The target was a Rieske [2Fe-2S] domain-containing protein from the Terrabacteria group.

Target sequence: MGKHIIGPVGQFSDGTVKIVDLEGKSVGIVCTGGKFYALRNLCPHQGGPACGGIFPTLKAAIQANGRIVEYNDYEEPVVSCPWHGWEFDVKTGECLADRTRRIAVYDATIENDSVIVTIP

Starting minibinder sequence: VYVVYIYEPDNEPNVLRRIGRRRRVRARRDGRRADADVRLPDGRRVSVVLTLAAADDDDVFRADVDGLTLILRRQ

Here is the predicted structure of the unmutated complex.
């Protein structure tokens, strides 16, 4: 159970993931939308790197004539494992394709201009 | 080559959220209908009949299965 100083806020670019080892766990530090998130970088499918990249959620609007218009929702970002394309909600860790599965989400805060992650 | 997208309802009316990556599938087209074998998110494999989603778009097919919307596109 420990707090970890990851680094100064300024070293992170929006839309990036930094993989770090905290207490023997591979953790993805996600910087997106001006916020930081920390997620376990272990995909529950077959153990691949769950935090392989950050993407918006893809949505589709159904028009009255039946046409499908796709768009990106940048307010609902996901991380994606490159092995089989499983996607996890950055805020909750839930797998979009199987809501009974999720990856761990750790507390990520900013203290004195540094990113702090707490592992329970 | 056909690709399937699987969507679930979003909180916004008439909006869907794609779940997972698009997948190449084997599909057979017969006029305004197509048959495809699709793996659902719960792991089940299903044979589905899809129909054209819109009258003026000959390459997009739709089916609704177990509360999910499947969109099949020809690439």
């Amino acid at each position: 159970m420990g707090k970890h100083i990851i680094g100064p806020v300024g070293q992170f670019s929006d839309g990036t993931v930094k993989i770090v080892d905290l207490e023997g766990k591979s953790v993805g530090i996600v910087c997106t939308g001006g916020k930081f998130y920390a997620l376990r970088n272990l995909c529950p499918h077959q153990g691949g790197p769950a935090c392989g990249g950050i993407f918006p959620t893809l949505k589709a609007a159904i028009q009255a004539n039946g046409r499908i218009v796709e768009y990106n929702d940048y307010e609902e970002p996901v991380v994606s494992c490159p092995w089989h394309g499983w996607e996890f909600d950055v805020k909750t860790g839930e797998c979009l394709a199987d809501r009974t599965r999720r990856i761990a989400v750790y507390d990520a805060t900013i203290e004195n201009d540094s990113v702090i992650v707490t592992i329970p | 080559v056909y690709v399937v997208y699987i969507y679930e309802p979003d909180n916004e009316p008439n909006v869907l959220r794609r779940i997972g990556r698009r997948r190449r599938v084997r599909a057979r087209r017969d006029g305004r209908r197509a048959d495809a074998d699709v793996r659902l998110p719960d792991g089940r494999r299903v044979s589905v009949v899809l129909t054209l989603a819109a009258a003026d778009d000959d390459d997009v097919f739709r089916a609704d299965v177990d509360g999910l919307t499947l969109i099949l596109r020809r690439q």

All structures and binding effects described here were predicted by computation, and none was measured.

With the binder substitutions I19V+A53L, affinity for the target was predicted to decrease. The smaller valine at loop position 19 still lay against target L96, while L53 reached target I68, where alanine had only grazed N65 and G66. However, binder A54 lost its packing on target G66 and R67, and binder R17 lost its salt bridge to target E76. These losses may have outweighed the new hydrophobic contact, and the parent sequence was retained.

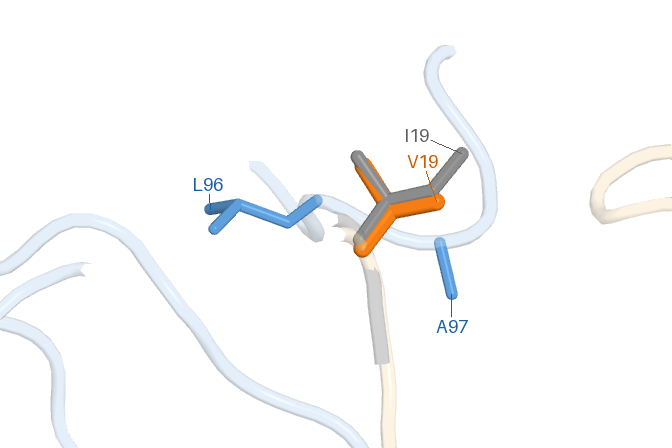
I19V near target L96 and A97, with the old side chain in gray, the new one in orange and target residues in blue. Here and below, any dashes link polar atoms that lie close in one sampled model; a bond that most other predictions lack is treated as absent in the text.

The next variant carried I19W alone. Relative to the parent sequence, its predicted affinity was lowered. Isoleucine had packed against target L96, but with tryptophan the binder could not be placed reliably on the target. A large, rigid indole was perhaps too bulky for this loop position.

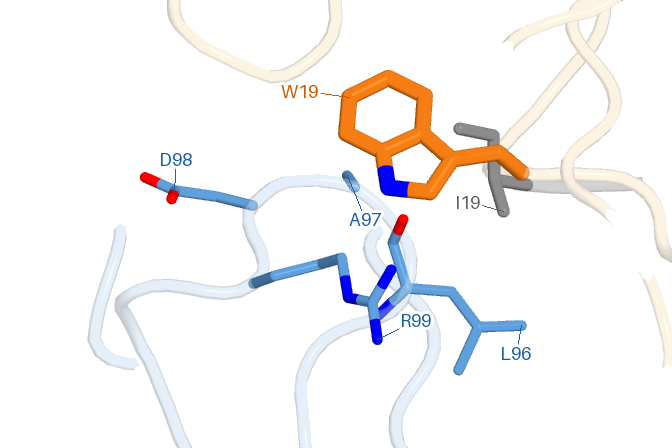
I19W beside target L96, A97, D98 and R99.

Relative to the parent sequence, L16Y+R62G was predicted to bind far worse. Binder L16, in the second strand, had formed a backbone hydrogen bond with target A60 and packed on I62, which binder R62 only brushed. The variant yielded no dependable complex. Tyrosine may have crowded the strand pairing, or glycine may have loosened the binder's sixth strand.

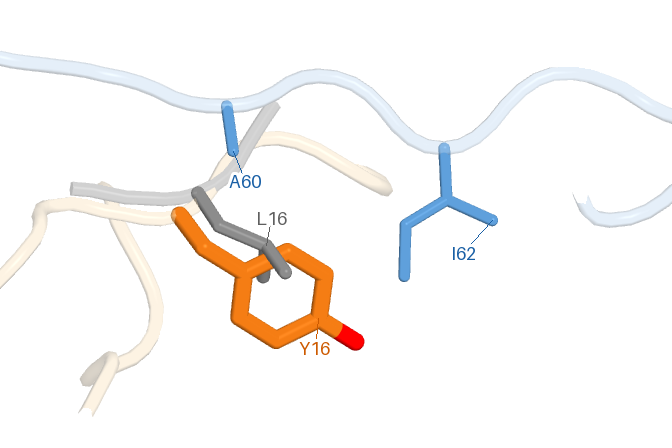
L16Y beside target A60 and I62.

With I19H+D56E, affinity was expected to fall. Binder H19 exchanged packing on target L96 for a hydrogen bond to its backbone and packing on A97. In another binder loop, E56 kept its negative charge but lost the salt bridge to target R67, which binder D57 took up instead. The bridge from binder R17 to target E76 also disappeared. The new polar contacts apparently did not compensate, although neither substitution could be singled out.

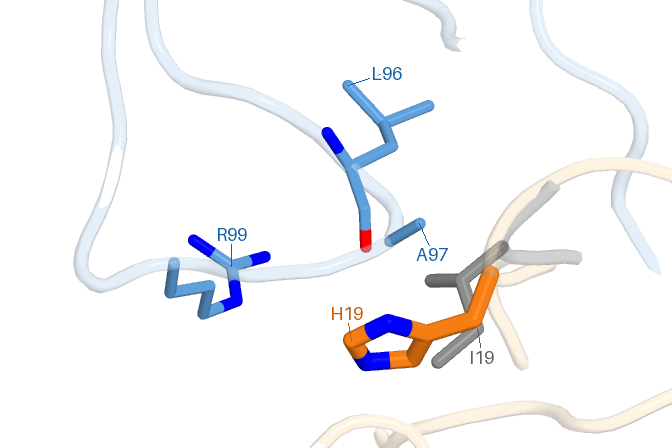
I19H near target L96, A97 and R99.

Another variant combined Y7Q+P41F. Its computed affinity was far below that of the parent sequence. Binder Y7, in the first strand, had packed on target A60 and hydrogen-bonded to E70, whereas loop residue P41 had scarcely reached target A97. No trustworthy arrangement emerged for the variant. Loss of the aromatic surface at position 7 was a plausible cause, as was replacing a conformationally restricted proline with a bulky ring.

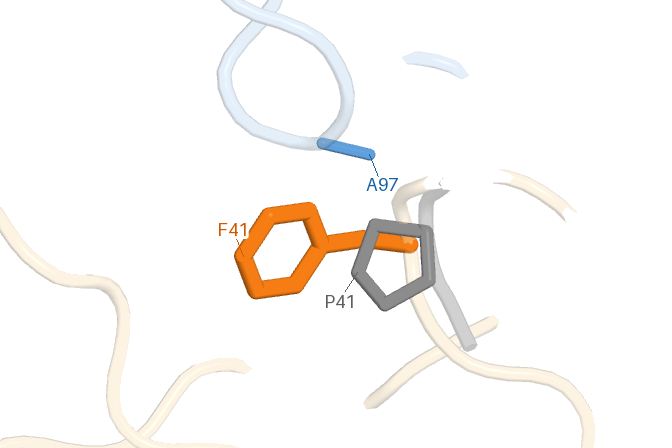
P41F near target A97, with the variant superimposed on the earlier design's pose.

Compared with the parent sequence, R17S was predicted to bind worse. In the binder's second strand, arginine had packed on target T57 and formed a salt bridge with E76, though it lay near the like-charged R99. Serine packed on target K59 instead. Elsewhere, binder D56 gained a backbone hydrogen bond to target R67, and binder R73 a salt bridge to target E70. That these did not suffice suggested a preference for a long, basic side chain at position 17.

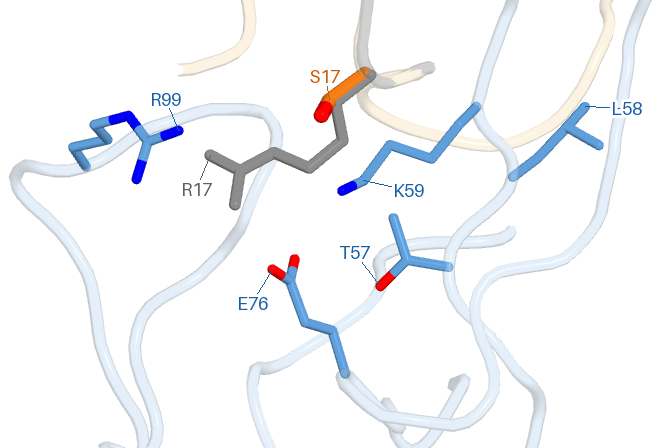
R17S among target T57, L58, K59, E76 and R99.

With Y7W+D57E, affinity was predicted to increase. Binder W7 gave up the tyrosine's hydrogen bond to target E70 but spread its larger ring over L58, K59, A60 and E70. In the loop, the longer E57 packed on target R67 and formed a salt bridge with it, where aspartate had made only glancing contact. Binder R73 also paired with target E70, while binder R17 lost its bridge to target E76. Broader packing and better charge pairing could both have contributed, and this variant became the parent sequence.

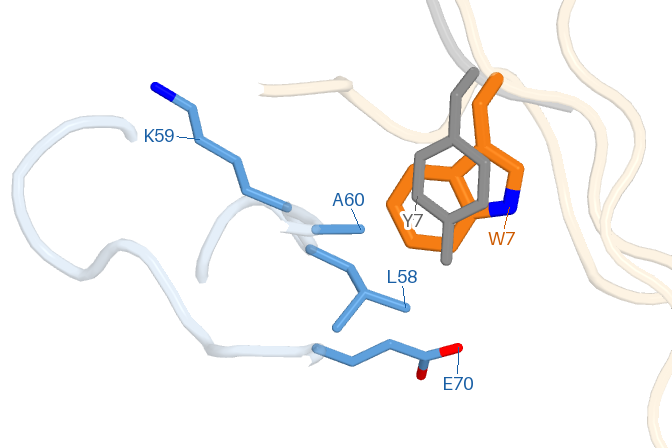
Y7W against target L58, K59, A60 and E70.

The charge reversal R17D was then examined. Relative to the new parent sequence, modelled affinity was greatly lowered. Arginine had still packed on target T57, close to the positive R99, and with aspartate no reliable complex was obtained. An acid might have seemed suited to R99, but it was probably too short to preserve the packing and may have been repelled by target E76.

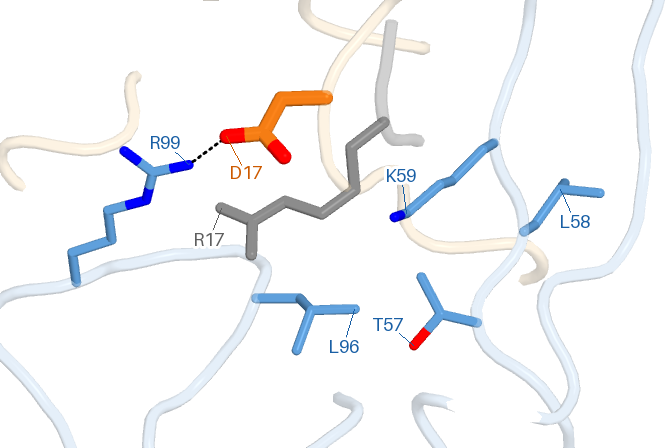
R17D among target T57, L58, K59, L96 and R99.

Relative to the parent sequence, E8Q+L16F was expected to bind far worse. In the binder's first strand, neutral Q8 reduced the salt bridge with target R99 to a hydrogen bond. Binder F16 kept the backbone bond to target A60 and the packing on I62, while binder E57 ceased to pack on target R67. The lost charge pair was the most visible explanation, but a cost from the larger ring could not be excluded.

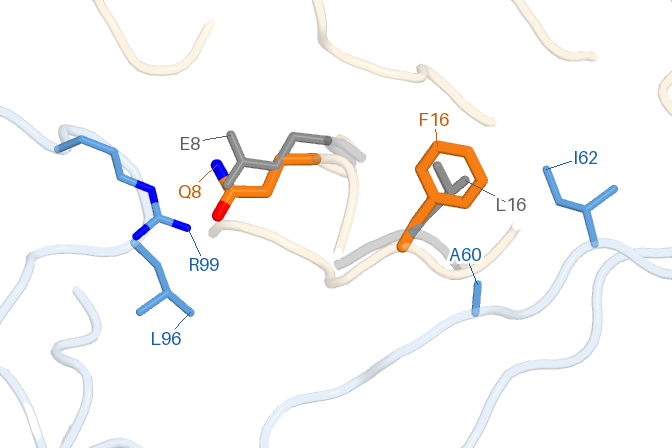
L16F and E8Q with target A60, I62, L96 and R99.

On introduction of R17K+P41L, affinity was expected to rise. Binder K17 kept the packing on target T57, added L96 and restored the salt bridge to E76, without arginine's close approach to R99. Binder L41 packed on target A97, which proline had hardly reached, although binder E57 lost its packing on target R67. Lysine seemed to place its charge more suitably and leucine supplied nonpolar surface, but their contributions were not separated. Both were carried into the parent sequence.

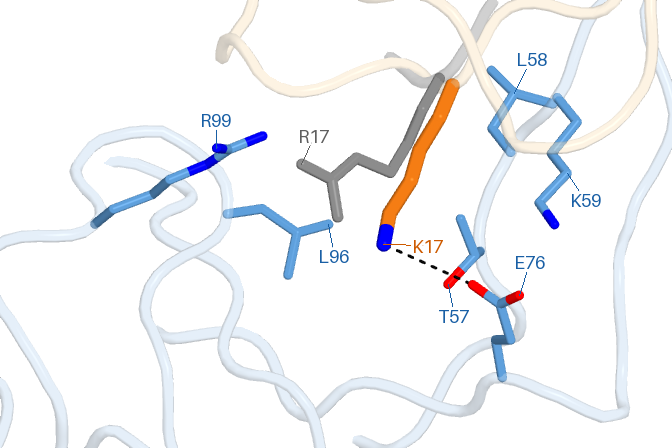
R17K among target T57, L58, K59, E76, L96 and R99.

The following variant carried K17L. Its predicted affinity was sharply lowered relative to the parent sequence. Lysine had combined packing on target T57 and L96 with a salt bridge to E76, and the leucine variant had no well-defined binding mode. Hydrophobic bulk alone therefore appeared insufficient at this position.

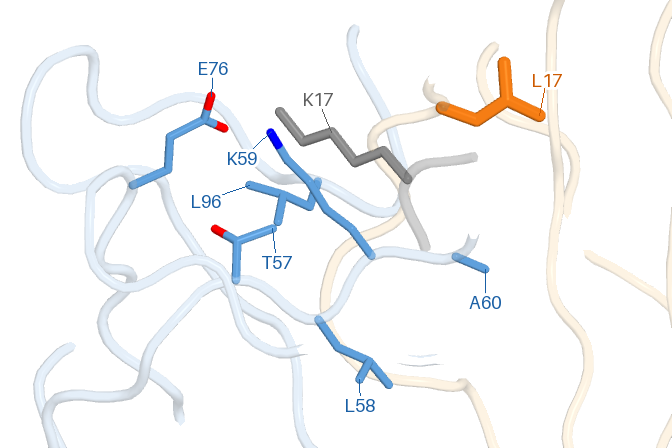
K17L among target T57, K59, E76 and L96.

Against the parent sequence, A54N+D56N was computed to bind worse. Binder N54 packed on target G66 and R67 as alanine had, but N56 lost the salt bridge to R67 and made only marginal contact with target N65. Because asparagine resembles aspartate in size, the missing charge was a likely cause, though N54 may also have contributed.

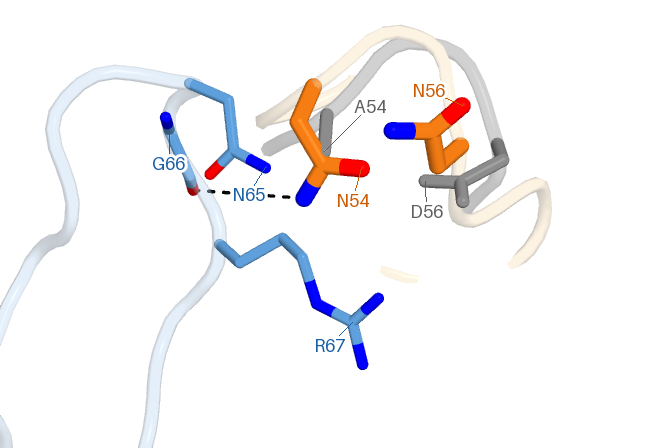
A54N and D56N beside target N65, G66 and R67.

With N14D, affinity was predicted to stay about the same. This binder loop residue formed a backbone hydrogen bond with target I62 both before and after the substitution. A contact made through the main chain would be expected to tolerate a side chain of similar shape. The parent sequence kept N14.

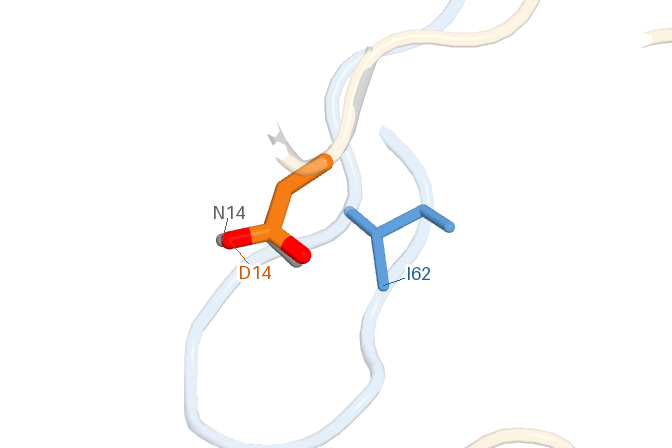
N14D beside target I62.

The adjacent position received V15H. Relative to the parent sequence, computed affinity was raised. Valine, in the binder's second strand, had packed on target K59. Histidine instead packed on target A61 and Y71 and hydrogen-bonded to Y71, while binder K17 took up contact with K59. The imidazole, being both flat and polar, probably suited the tyrosine's ring and hydroxyl alike. H15 was incorporated into the parent sequence.

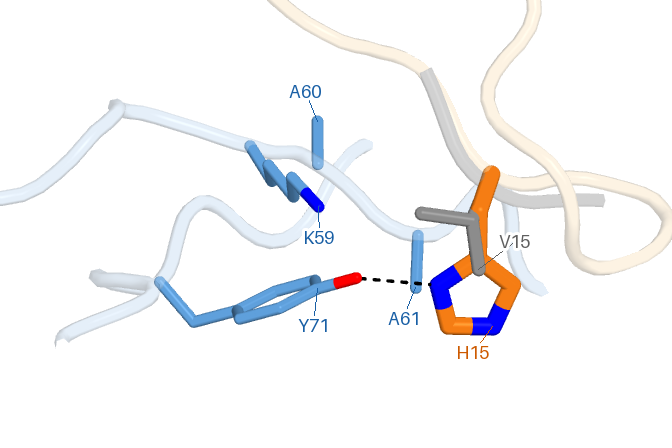
V15H among target K59, A60, A61 and Y71.

Relative to this parent sequence, A55L+D56N was predicted to bind far worse. Binder A55 had just touched target N65 and binder D56 had paired with target R67, but neither replacement held a stable contact. Binder A53 also left target I68, and binder A54 left G66 and R67. Elsewhere, binder R21 packed on target H84, binder R39 formed a salt bridge with target D98, and binder L41 made a backbone hydrogen bond with target R99. The binder seemed to have shifted, releasing one loop in an unfavorable exchange.

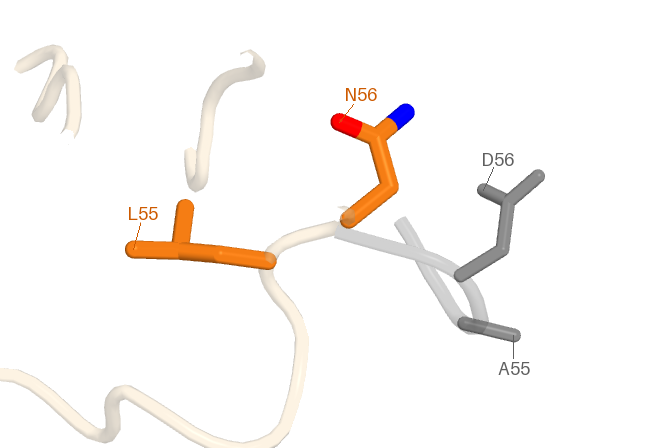
D56N and A55L, with the old binder superimposed on the new pose and no target residue close enough to be drawn.

With N14I+K17Q, affinity was expected to decrease greatly. Binder N14 had made a backbone bond to target I62, and binder K17 had packed on target T57, K59 and L96 while pairing with E76. The variant could not be positioned with any certainty. Removing the charge at position 17 fitted the earlier results there, but the branched isoleucine might also have disturbed the loop.

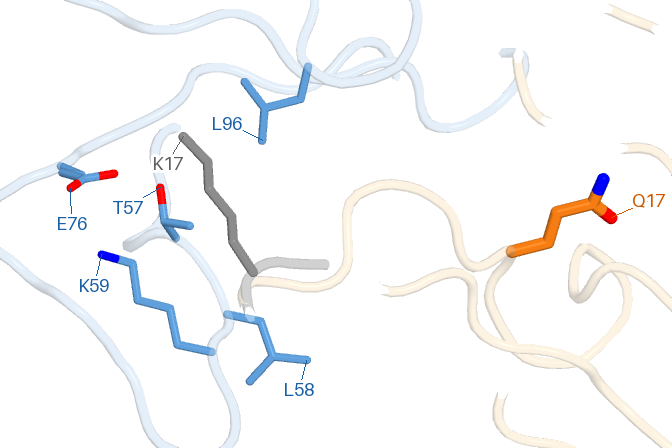
K17Q near target T57, K59, E76 and L96, with the variant superimposed on the earlier design's pose.

A further variant carried E8L. Its modelled affinity was far lower than that of the parent sequence. Glutamate had formed a salt bridge with target R99, whereas leucine found no lasting partner, and binder K17 also lost its packing on target K59. Together with the E8Q+L16F result, this suggested that position 8 needed a negative charge.

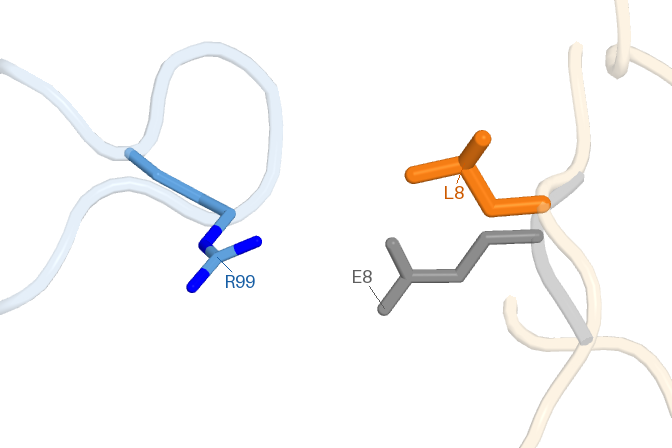
E8L beside target R99.

The best design overall carried Y7W+V15H+R17K+P41L+D57E. It was predicted to bind far better than the starting design, and its interface was modelled with confidence.

Final sequence: VYVVYIWEPDNEPNHLKRIGRRRRVRARRDGRRADADVRLLDGRRVSVVLTLAAADEDDVFRADVDGLTLILRRQ

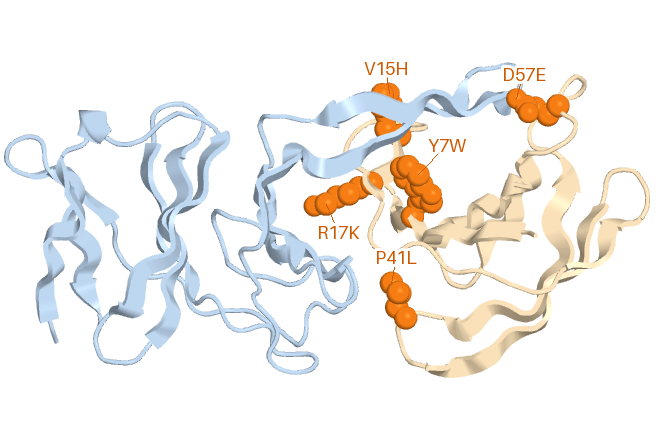
The whole final complex, with the target in pale blue, the binder in pale orange and the side chains that differ from the start as orange spheres.

The predictions favored a binder whose N14, L16 and R18 made backbone hydrogen bonds with target I62, A60 and L58, respectively. Around this strand pairing, they favored histidine at binder position 15, able to pack on and hydrogen-bond to target Y71, and a long, basic side chain at position 17, with lysine reaching target E76. A large aromatic residue at binder position 7 covered target L58 to A60, while medium aliphatic residues at positions 16, 19 and 41 met target I62, L96 and A97. Acids were favored opposite the target's arginines, with binder E8 facing R99 and binder D56 and E57 facing R67. The support for W7, E57 and L41, and for lysine over arginine at position 17, came only from paired substitutions.

The predictions argued against neutralizing binder position 8, making position 17 neutral or acidic, and placing tryptophan at position 19. Variants with an aromatic residue at position 16, valine or histidine at position 19, or a replacement for D56 also had lower predicted affinity, although each carried a second substitution that may have shared the responsibility.